# Side-chain replacements in a nanobody designed against DDB_G0287875

The target was the PH domain-containing protein DDB_G0287875 from Dictyostelium discoideum.

Target sequence: SKGKSGWLLRKRPGRYDKLYSVSKADKYLRLYENEDTDNDPLYELSLENSIIELKQDLHLQLTLGNSERYIFTHESESEIVSWAQELQATMN

Starting nanobody, numbered sequentially along the chain: AVQLQASGGGFVQPGGSLRLSCAASGFTFSSYYMGWFRQAPGKEREFVSTISSSGRDIDYADSVKGRFTISRDNSKNTVYLQMNSLRAEDTATYYCARWDYRGDAFDIWGQGTQVTVSS

The two are predicted to dock like this:
């Protein structure tokens, strides 16, 4: 994997949070408040032993090794599919 | 069977504190957002607080901010609500619930525990 960055929508009760998301070869998905990635990420999610599932409703479900779960989507179908492919490739 | 069991309610004077617990069974607790709601007699059930699967993302109703604290212990399959500076208006049955993203709704509910704040 060569990495990927871009905006994702993170599903929470009653809303979506827009997070600037960065995946790199170190097998972490980092989620930032904005594109200024020199700041600390809001979330640093280890992809080790995680499960990535792109659901039929085009929500990407990431279940971490400790069973914590994050739900993402995007307005563009091709973009959320690309994210699913990137995260799966990073874990391989 | 999927179950949520709330406990810890009781009678307390205004300004007092109570700690509610909600024990979960029958599902992978650590994967779910959990919430607390309350309902006073003759009123609609109202949102109190939610907490993400990791415990990192927390929301509160404005009426309880600064007084109530939600927390969870995934090793004990339990979500908590610490209620401080209690007021008569906090009198209600308190319910815990599990969130389901597909319907953006809480799909499993506990039976509730009564909190009564009275001088």
């Amino acid at each position: 994997s060569k990495g990927k960055s871009g905006w994702l929508l993170r599903k929470r009760p009653g809303r979506y949070d827009k997070l600037y998301s960065v995946s790199k070869a170190d097998k972490y998905l980092r989620l930032y408040e904005n594109e200024d990635t020199d700041n600390d990420p809001l979330y640093e999610l280890s992809l080790e032993n995680s499960i990535i599932e792109l659901k039929q409703d085009l929500h990407l479900q990431l279940t971490l090794g400790n069973s914590e779960r994050y739900i993402f989507t995007h307005e563009s179908e091709s973009e959320i599919v690309s994210w699913a492919q990137e995260l799966q490739a990073t874990m391989n | 069977a999927v179950q949520l069991q709330a406990s810890g309610g009781g009678f307390v004077q205004p300004g007092g504190s109570l700690r509610l617990s909600c024990a979960a069974s029958g599902f992978t607790f650590s994967s779910y957002y959990m919430g607390w709601f309350r309902q006073a007699p003759g009123k609609e059930r109202e949102f109190v607080s939610t907490i993400s699967s990791s415990g990192r993302d927390i929301d509160y109703a404005d009426s309880v901010k600064g007084r109530f604290t939600i927390s969870r212990d995934n090793s004990k399959n339990t979500v908590y609500l610490q209620m401080n500076s209690l007021r008569a208006e906090d009198t209600a049955t308190y319910y815990c619930a599990r969130w389901d993203y597909r319907g953006d709704a809480f799909d499993i509910w506990g039976q509730g525990t009564q909190v009564t704040v009275s001088s």

All structures and outcomes below were computed predictions, not measurements.

## Round 1: D57→I + Y101→L

The replacements D57→I in CDR2 and Y101→L in CDR3 were predicted to diminish binding sharply. Originally, binder D57 formed a salt bridge with target R10 and a hydrogen bond with Y43, while binder Y101 rested against target H59 and I71. The variant could not be placed reliably. Losing an acid beside arginines was a plausible cause, although the leucine may have contributed. The starting design remained the current lead.

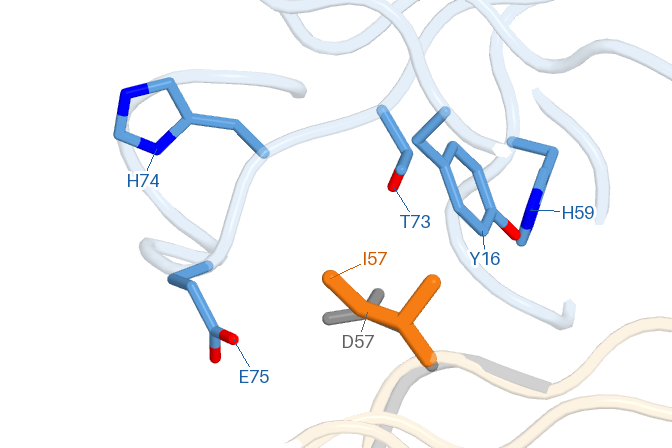
D57→I near target Y16, H59 and H74, with the earlier binder overlaid on the new pose (old side chain gray, new orange, target blue). The close-ups each come from a single predicted structure, whose polar contacts are dashed; some don't hold up in repeat predictions, and the text doesn't count them.

## Round 2: S31→Q + S54→E

With S31→Q in CDR1 and S54→E in CDR2, the design ranked worse and was dropped. Binder Q31 hydrogen-bonded to target R69 but lacked the serine's bond to the target S67 backbone. Binder E54 engaged target R10 and Y43, while binder D57 lost its bonds to both and sat near target R12 and the like-charged D17. The new bonds thus seemed largely to displace existing ones.

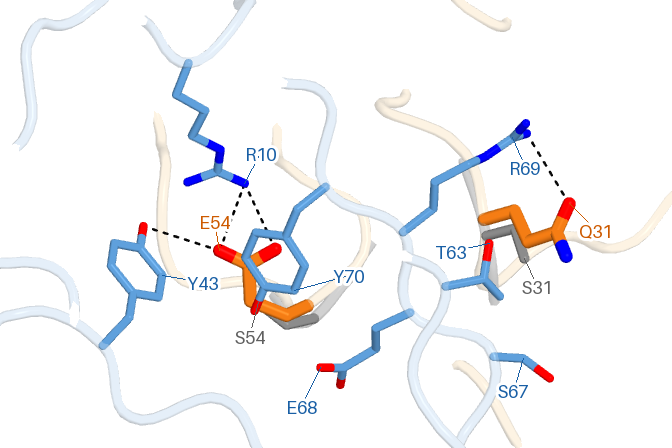
S31→Q + S54→E with target R10, Y43, S67, E68 and R69.

## Round 3: Y33→E + R102→E

Y33→E + R102→E was predicted to boost binding and became the current lead. In CDR1, binder E33 exchanged the tyrosine's hydrogen bond to target R12 for a salt bridge and still touched target P13. CDR3 position 102 had no stable partner before or after. Charge pairing with R12 was the likelier explanation, though neither replacement was tested alone.

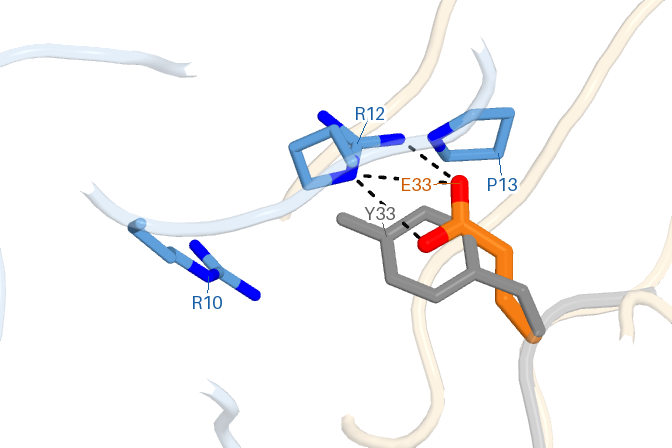
Y33→E beside target R10, R12 and P13.

## Round 4: W99→V + D104→S

The CDR3 pair W99→V + D104→S ranked far worse and was discarded. Binder W99 had lain across target K11, R12 and P13, and binder D104 had formed a salt bridge with K11 and a hydrogen bond to the target G14 backbone. No dependable pose emerged, but the smaller, uncharged side chains presumably offered this stretch too little surface or electrostatic attraction.

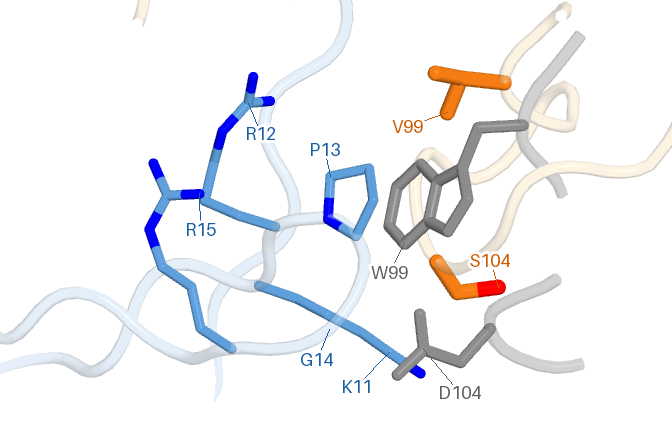
W99→V + D104→S with target K11 through R15.

## Round 5: T50→W + S53→W

In CDR2, T50→W + S53→W was predicted to be severely damaging, leaving the current lead unchanged. Binder T50 had only grazed target R12 and P13, whereas binder S53 had hydrogen-bonded to the target R69 backbone. The variant's placement was uncertain, so crowding by the bulky indole rings remained only a possible cause.

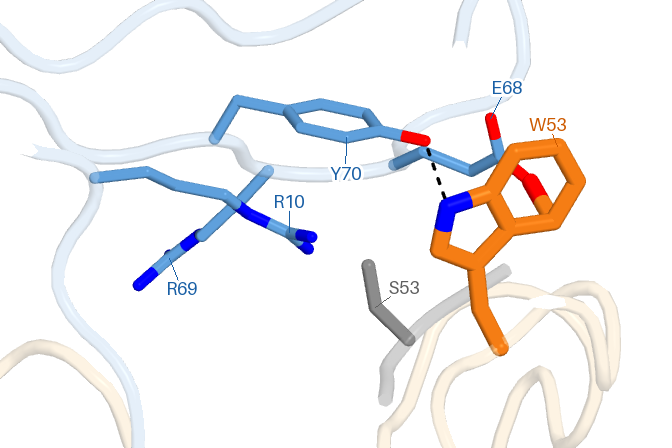
S53→W near target R10, E68, R69 and Y70.

## Round 6: E102→R + A105→Y

Combining the reversion E102→R with A105→Y, both in CDR3, gave a design that ranked better and was carried forward. Binder R102 brushed target D57, and binder Y105 made no lasting contact. Elsewhere, binder Y101 gained a hydrogen bond to target D57, and binder T50 settled against target P13. A positive charge may have suited the target aspartate better than a negative one, but direct contacts explained little.

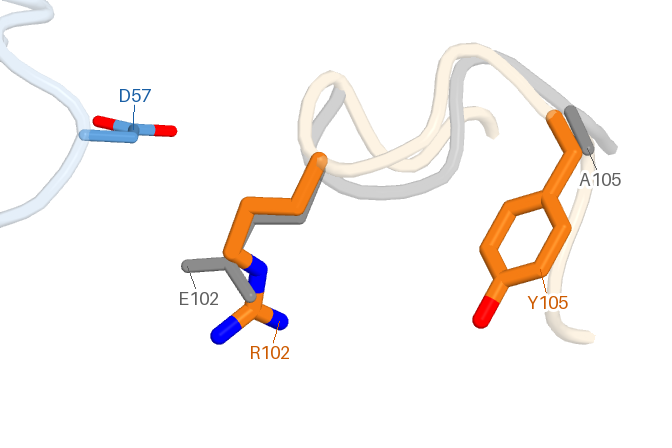
E102→R + A105→Y with target D57.

## Round 7: S31→W + E33→Y + D59→W

S31→W + E33→Y + D59→W was predicted to diminish binding greatly and was not kept. Binder E33 and D59 had both formed salt bridges with target R12, and D59 also with target R15. The aromatic replacements still touched the target but could not balance those charges. Binder W31 also lost the bond to the target S67 backbone. New hydrogen bonds from binder Y33 and CDR2 apparently did not compensate.

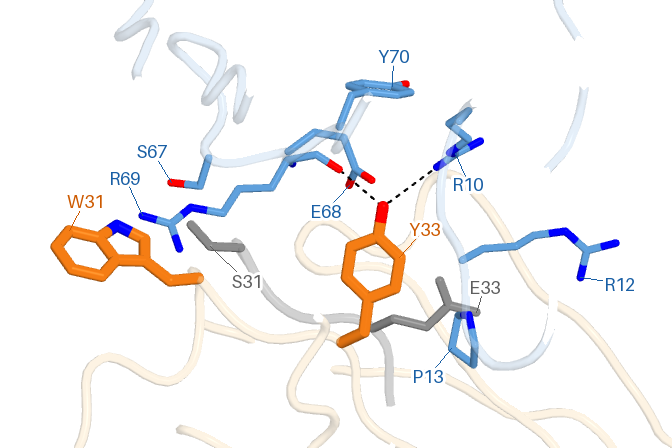
S31→W + E33→Y with target R10, R12, P13, S67 and R69.

## Round 8: S52→D + G103→N + Y105→A

The design carrying S52→D + G103→N + Y105→A ranked slightly better and became the current lead. In CDR2, binder S52 had hardly reached target R10 and R12, whereas D52 formed a salt bridge with R10 and a hydrogen bond with target Y43. Binder D57 lost its own hold on Y43, perhaps limiting the gain. Neither CDR3 position steadily contacted the target before or after.

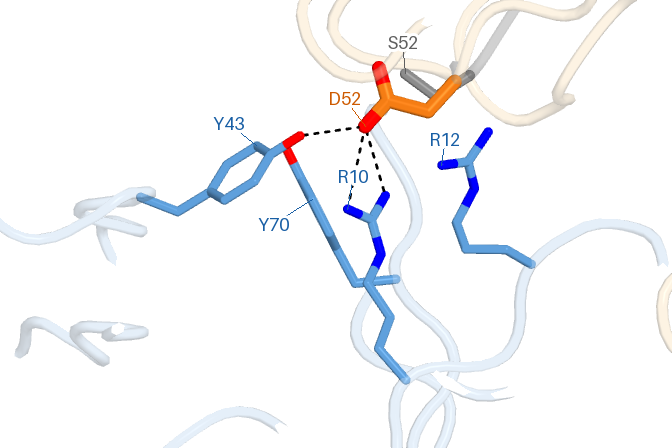
S52→D among target R10, R12, Y43 and Y70.

## Round 9: S53→H + D104→W

A large loss of binding was predicted for S53→H + D104→W, which was set aside. The replacements removed the binder serine that bonded to the target R69 backbone and the aspartate that held target K11 and G14. Without a trustworthy pose, the new contacts were unknown. As in rounds 4 and 5, the result suggested that one or both of these short polar side chains mattered.

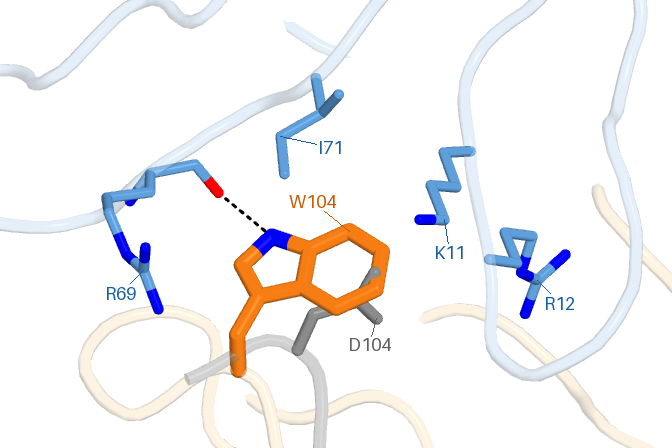
D104→W near target K11, R12, R69 and I71, with the earlier binder overlaid on the new pose.

## Round 10: T50→A + K65→E + N103→G

T50→A + K65→E + N103→G was predicted to be tolerated, ranking about level with the current lead, which was retained. Binder A50 gave up the threonine's contact with target P13, suggesting that this contact contributed little. Binder positions 65, in the framework, and 103 had no persistent target partners in either form.

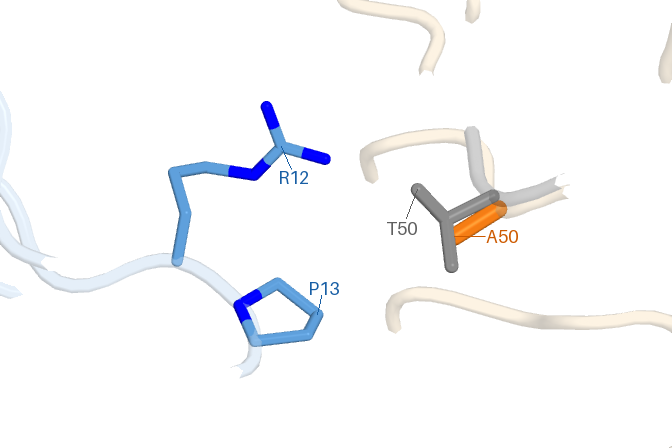
T50→A beside target R12 and P13.

## Round 11: E33→Q + N103→D

Together, E33→Q and N103→D were predicted to be slightly advantageous, and both entered the current lead. Binder Q33 traded the salt bridge with target R12 for hydrogen bonds to R12 and the target K11 backbone. Unlike a carboxylate, an amide can both donate and accept hydrogen bonds, which may have offset the lost charge. Binder D103 had no stable contact, although an indirect contribution could not be excluded.

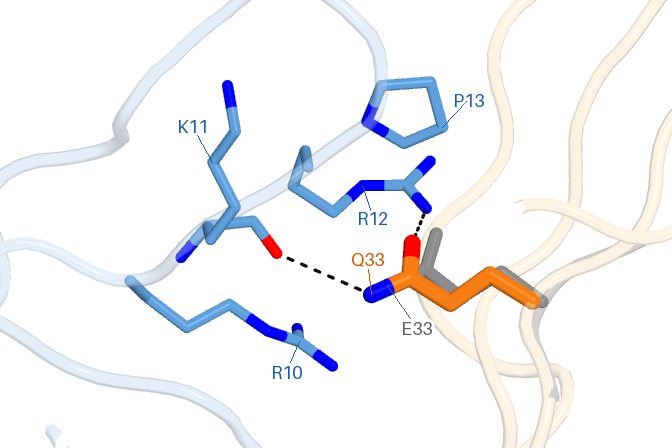
E33→Q with target R10, K11, R12 and P13.

## Round 12: S31→W + T50→Y

After S31→W + T50→Y, the design ranked far worse, and the current lead stood. Binder W31 leaned against target S67 and R69 but lost the serine's hydrogen bonding to the S67 backbone. Binder Y50 gained a hydrogen bond to target R12, while binder Q33 lost its bonds to target K11 and R12. The larger residue at position 50 may have competed with the glutamine for this site.

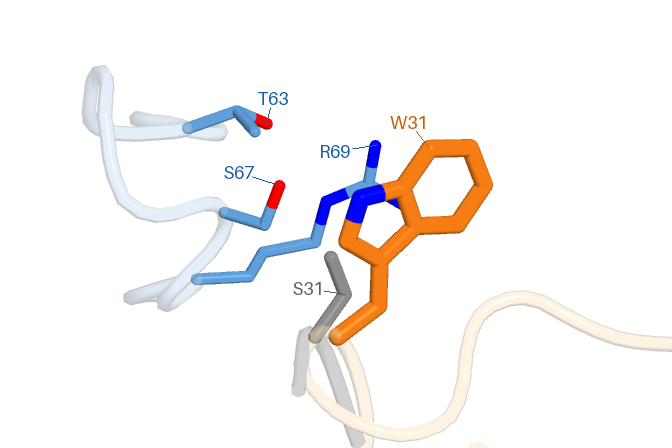
S31→W near target T63, S67 and R69.

## Round 13: W99→Y + D100→E + Y101→W

The CDR3 replacements W99→Y + D100→E + Y101→W left predicted binding essentially unchanged and were not adopted. Binder Y99 still covered target R12 and P13 but no longer K11. Binder W101 kept the contacts with target H59 and I71 and added K55, while binder position 100 remained without a steady partner. Positions 99 and 101 thus appeared to accept either aromatic ring, unless opposing effects cancelled.

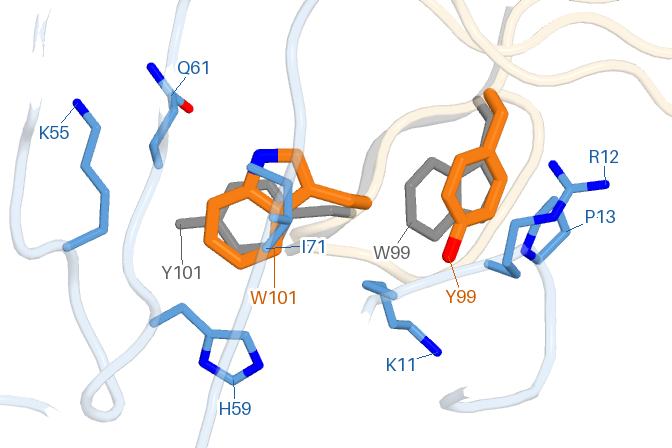
W99→Y + Y101→W with target K11, R12, P13, K55, H59 and I71.

## Round 14: S31→D

The single replacement S31→D was predicted to diminish binding and was rejected. Binder D31 gained a salt bridge with target R69 but lost the hydrogen bonding to the target S67 backbone. Contacts of binder T50 with target P13 and of binder S53 with target E68 also disappeared. Every replacement tried at position 31 broke its bonding to S67, suggesting that serine's fit mattered more than added charge or bulk.

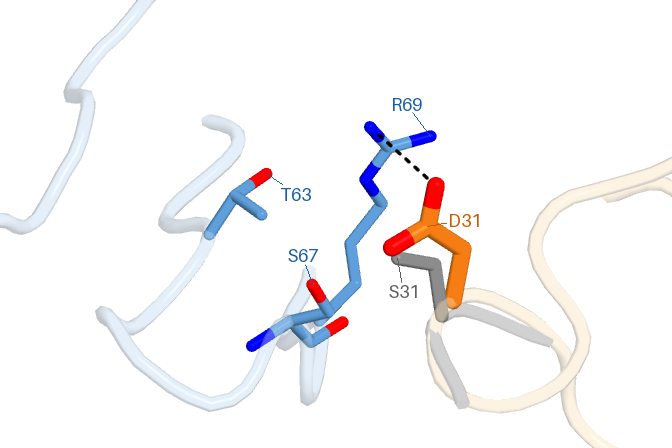
S31→D near target T63, S67 and R69.

## The final design and the target's preferences

The best design came from round 11 and ranked far better than the start, with a confidently predicted interface. Its net replacements were Y33→Q + S52→D + G103→D.

Final sequence: AVQLQASGGGFVQPGGSLRLSCAASGFTFSSYQMGWFRQAPGKEREFVSTIDSSGRDIDYADSVKGRFTISRDNSKNTVYLQMNSLRAEDTATYYCARWDYRDDAFDIWGQGTQVTVSS

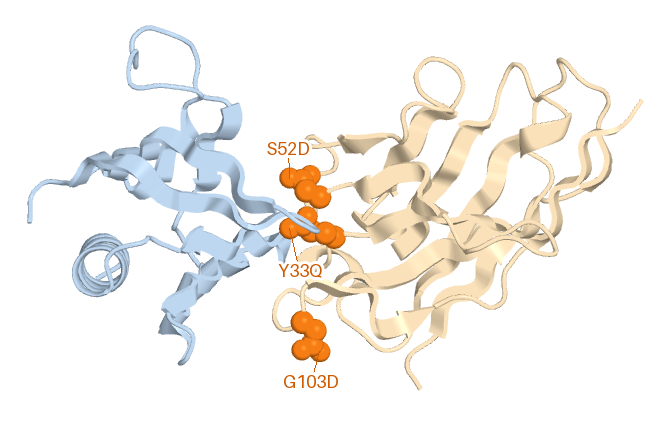
The final complex, with the target pale blue, the binder pale orange and side chains differing from the start as orange spheres.

The predictions favored a binder that met the target's basic stretch of R10, K11, R12 and R15 with aspartates at binder positions 52, 57, 59 and 104, supported by glutamine or glutamate at 33. They also favored small hydroxyl side chains at binder positions 31 and 53, bonding to the target backbone at S67 and R69. Aromatic rings suited binder position 99, over target R12 and P13, and position 101, against target H59 and I71.

The changes to avoid were removing the acids at binder positions 57, 59 or 104, replacing those aromatics with aliphatic residues, placing bulky rings at 50 or 53, and giving up binder S31, even for a salt bridge. Only the preference at position 31 was tested in isolation, and the others were inferred from combined replacements.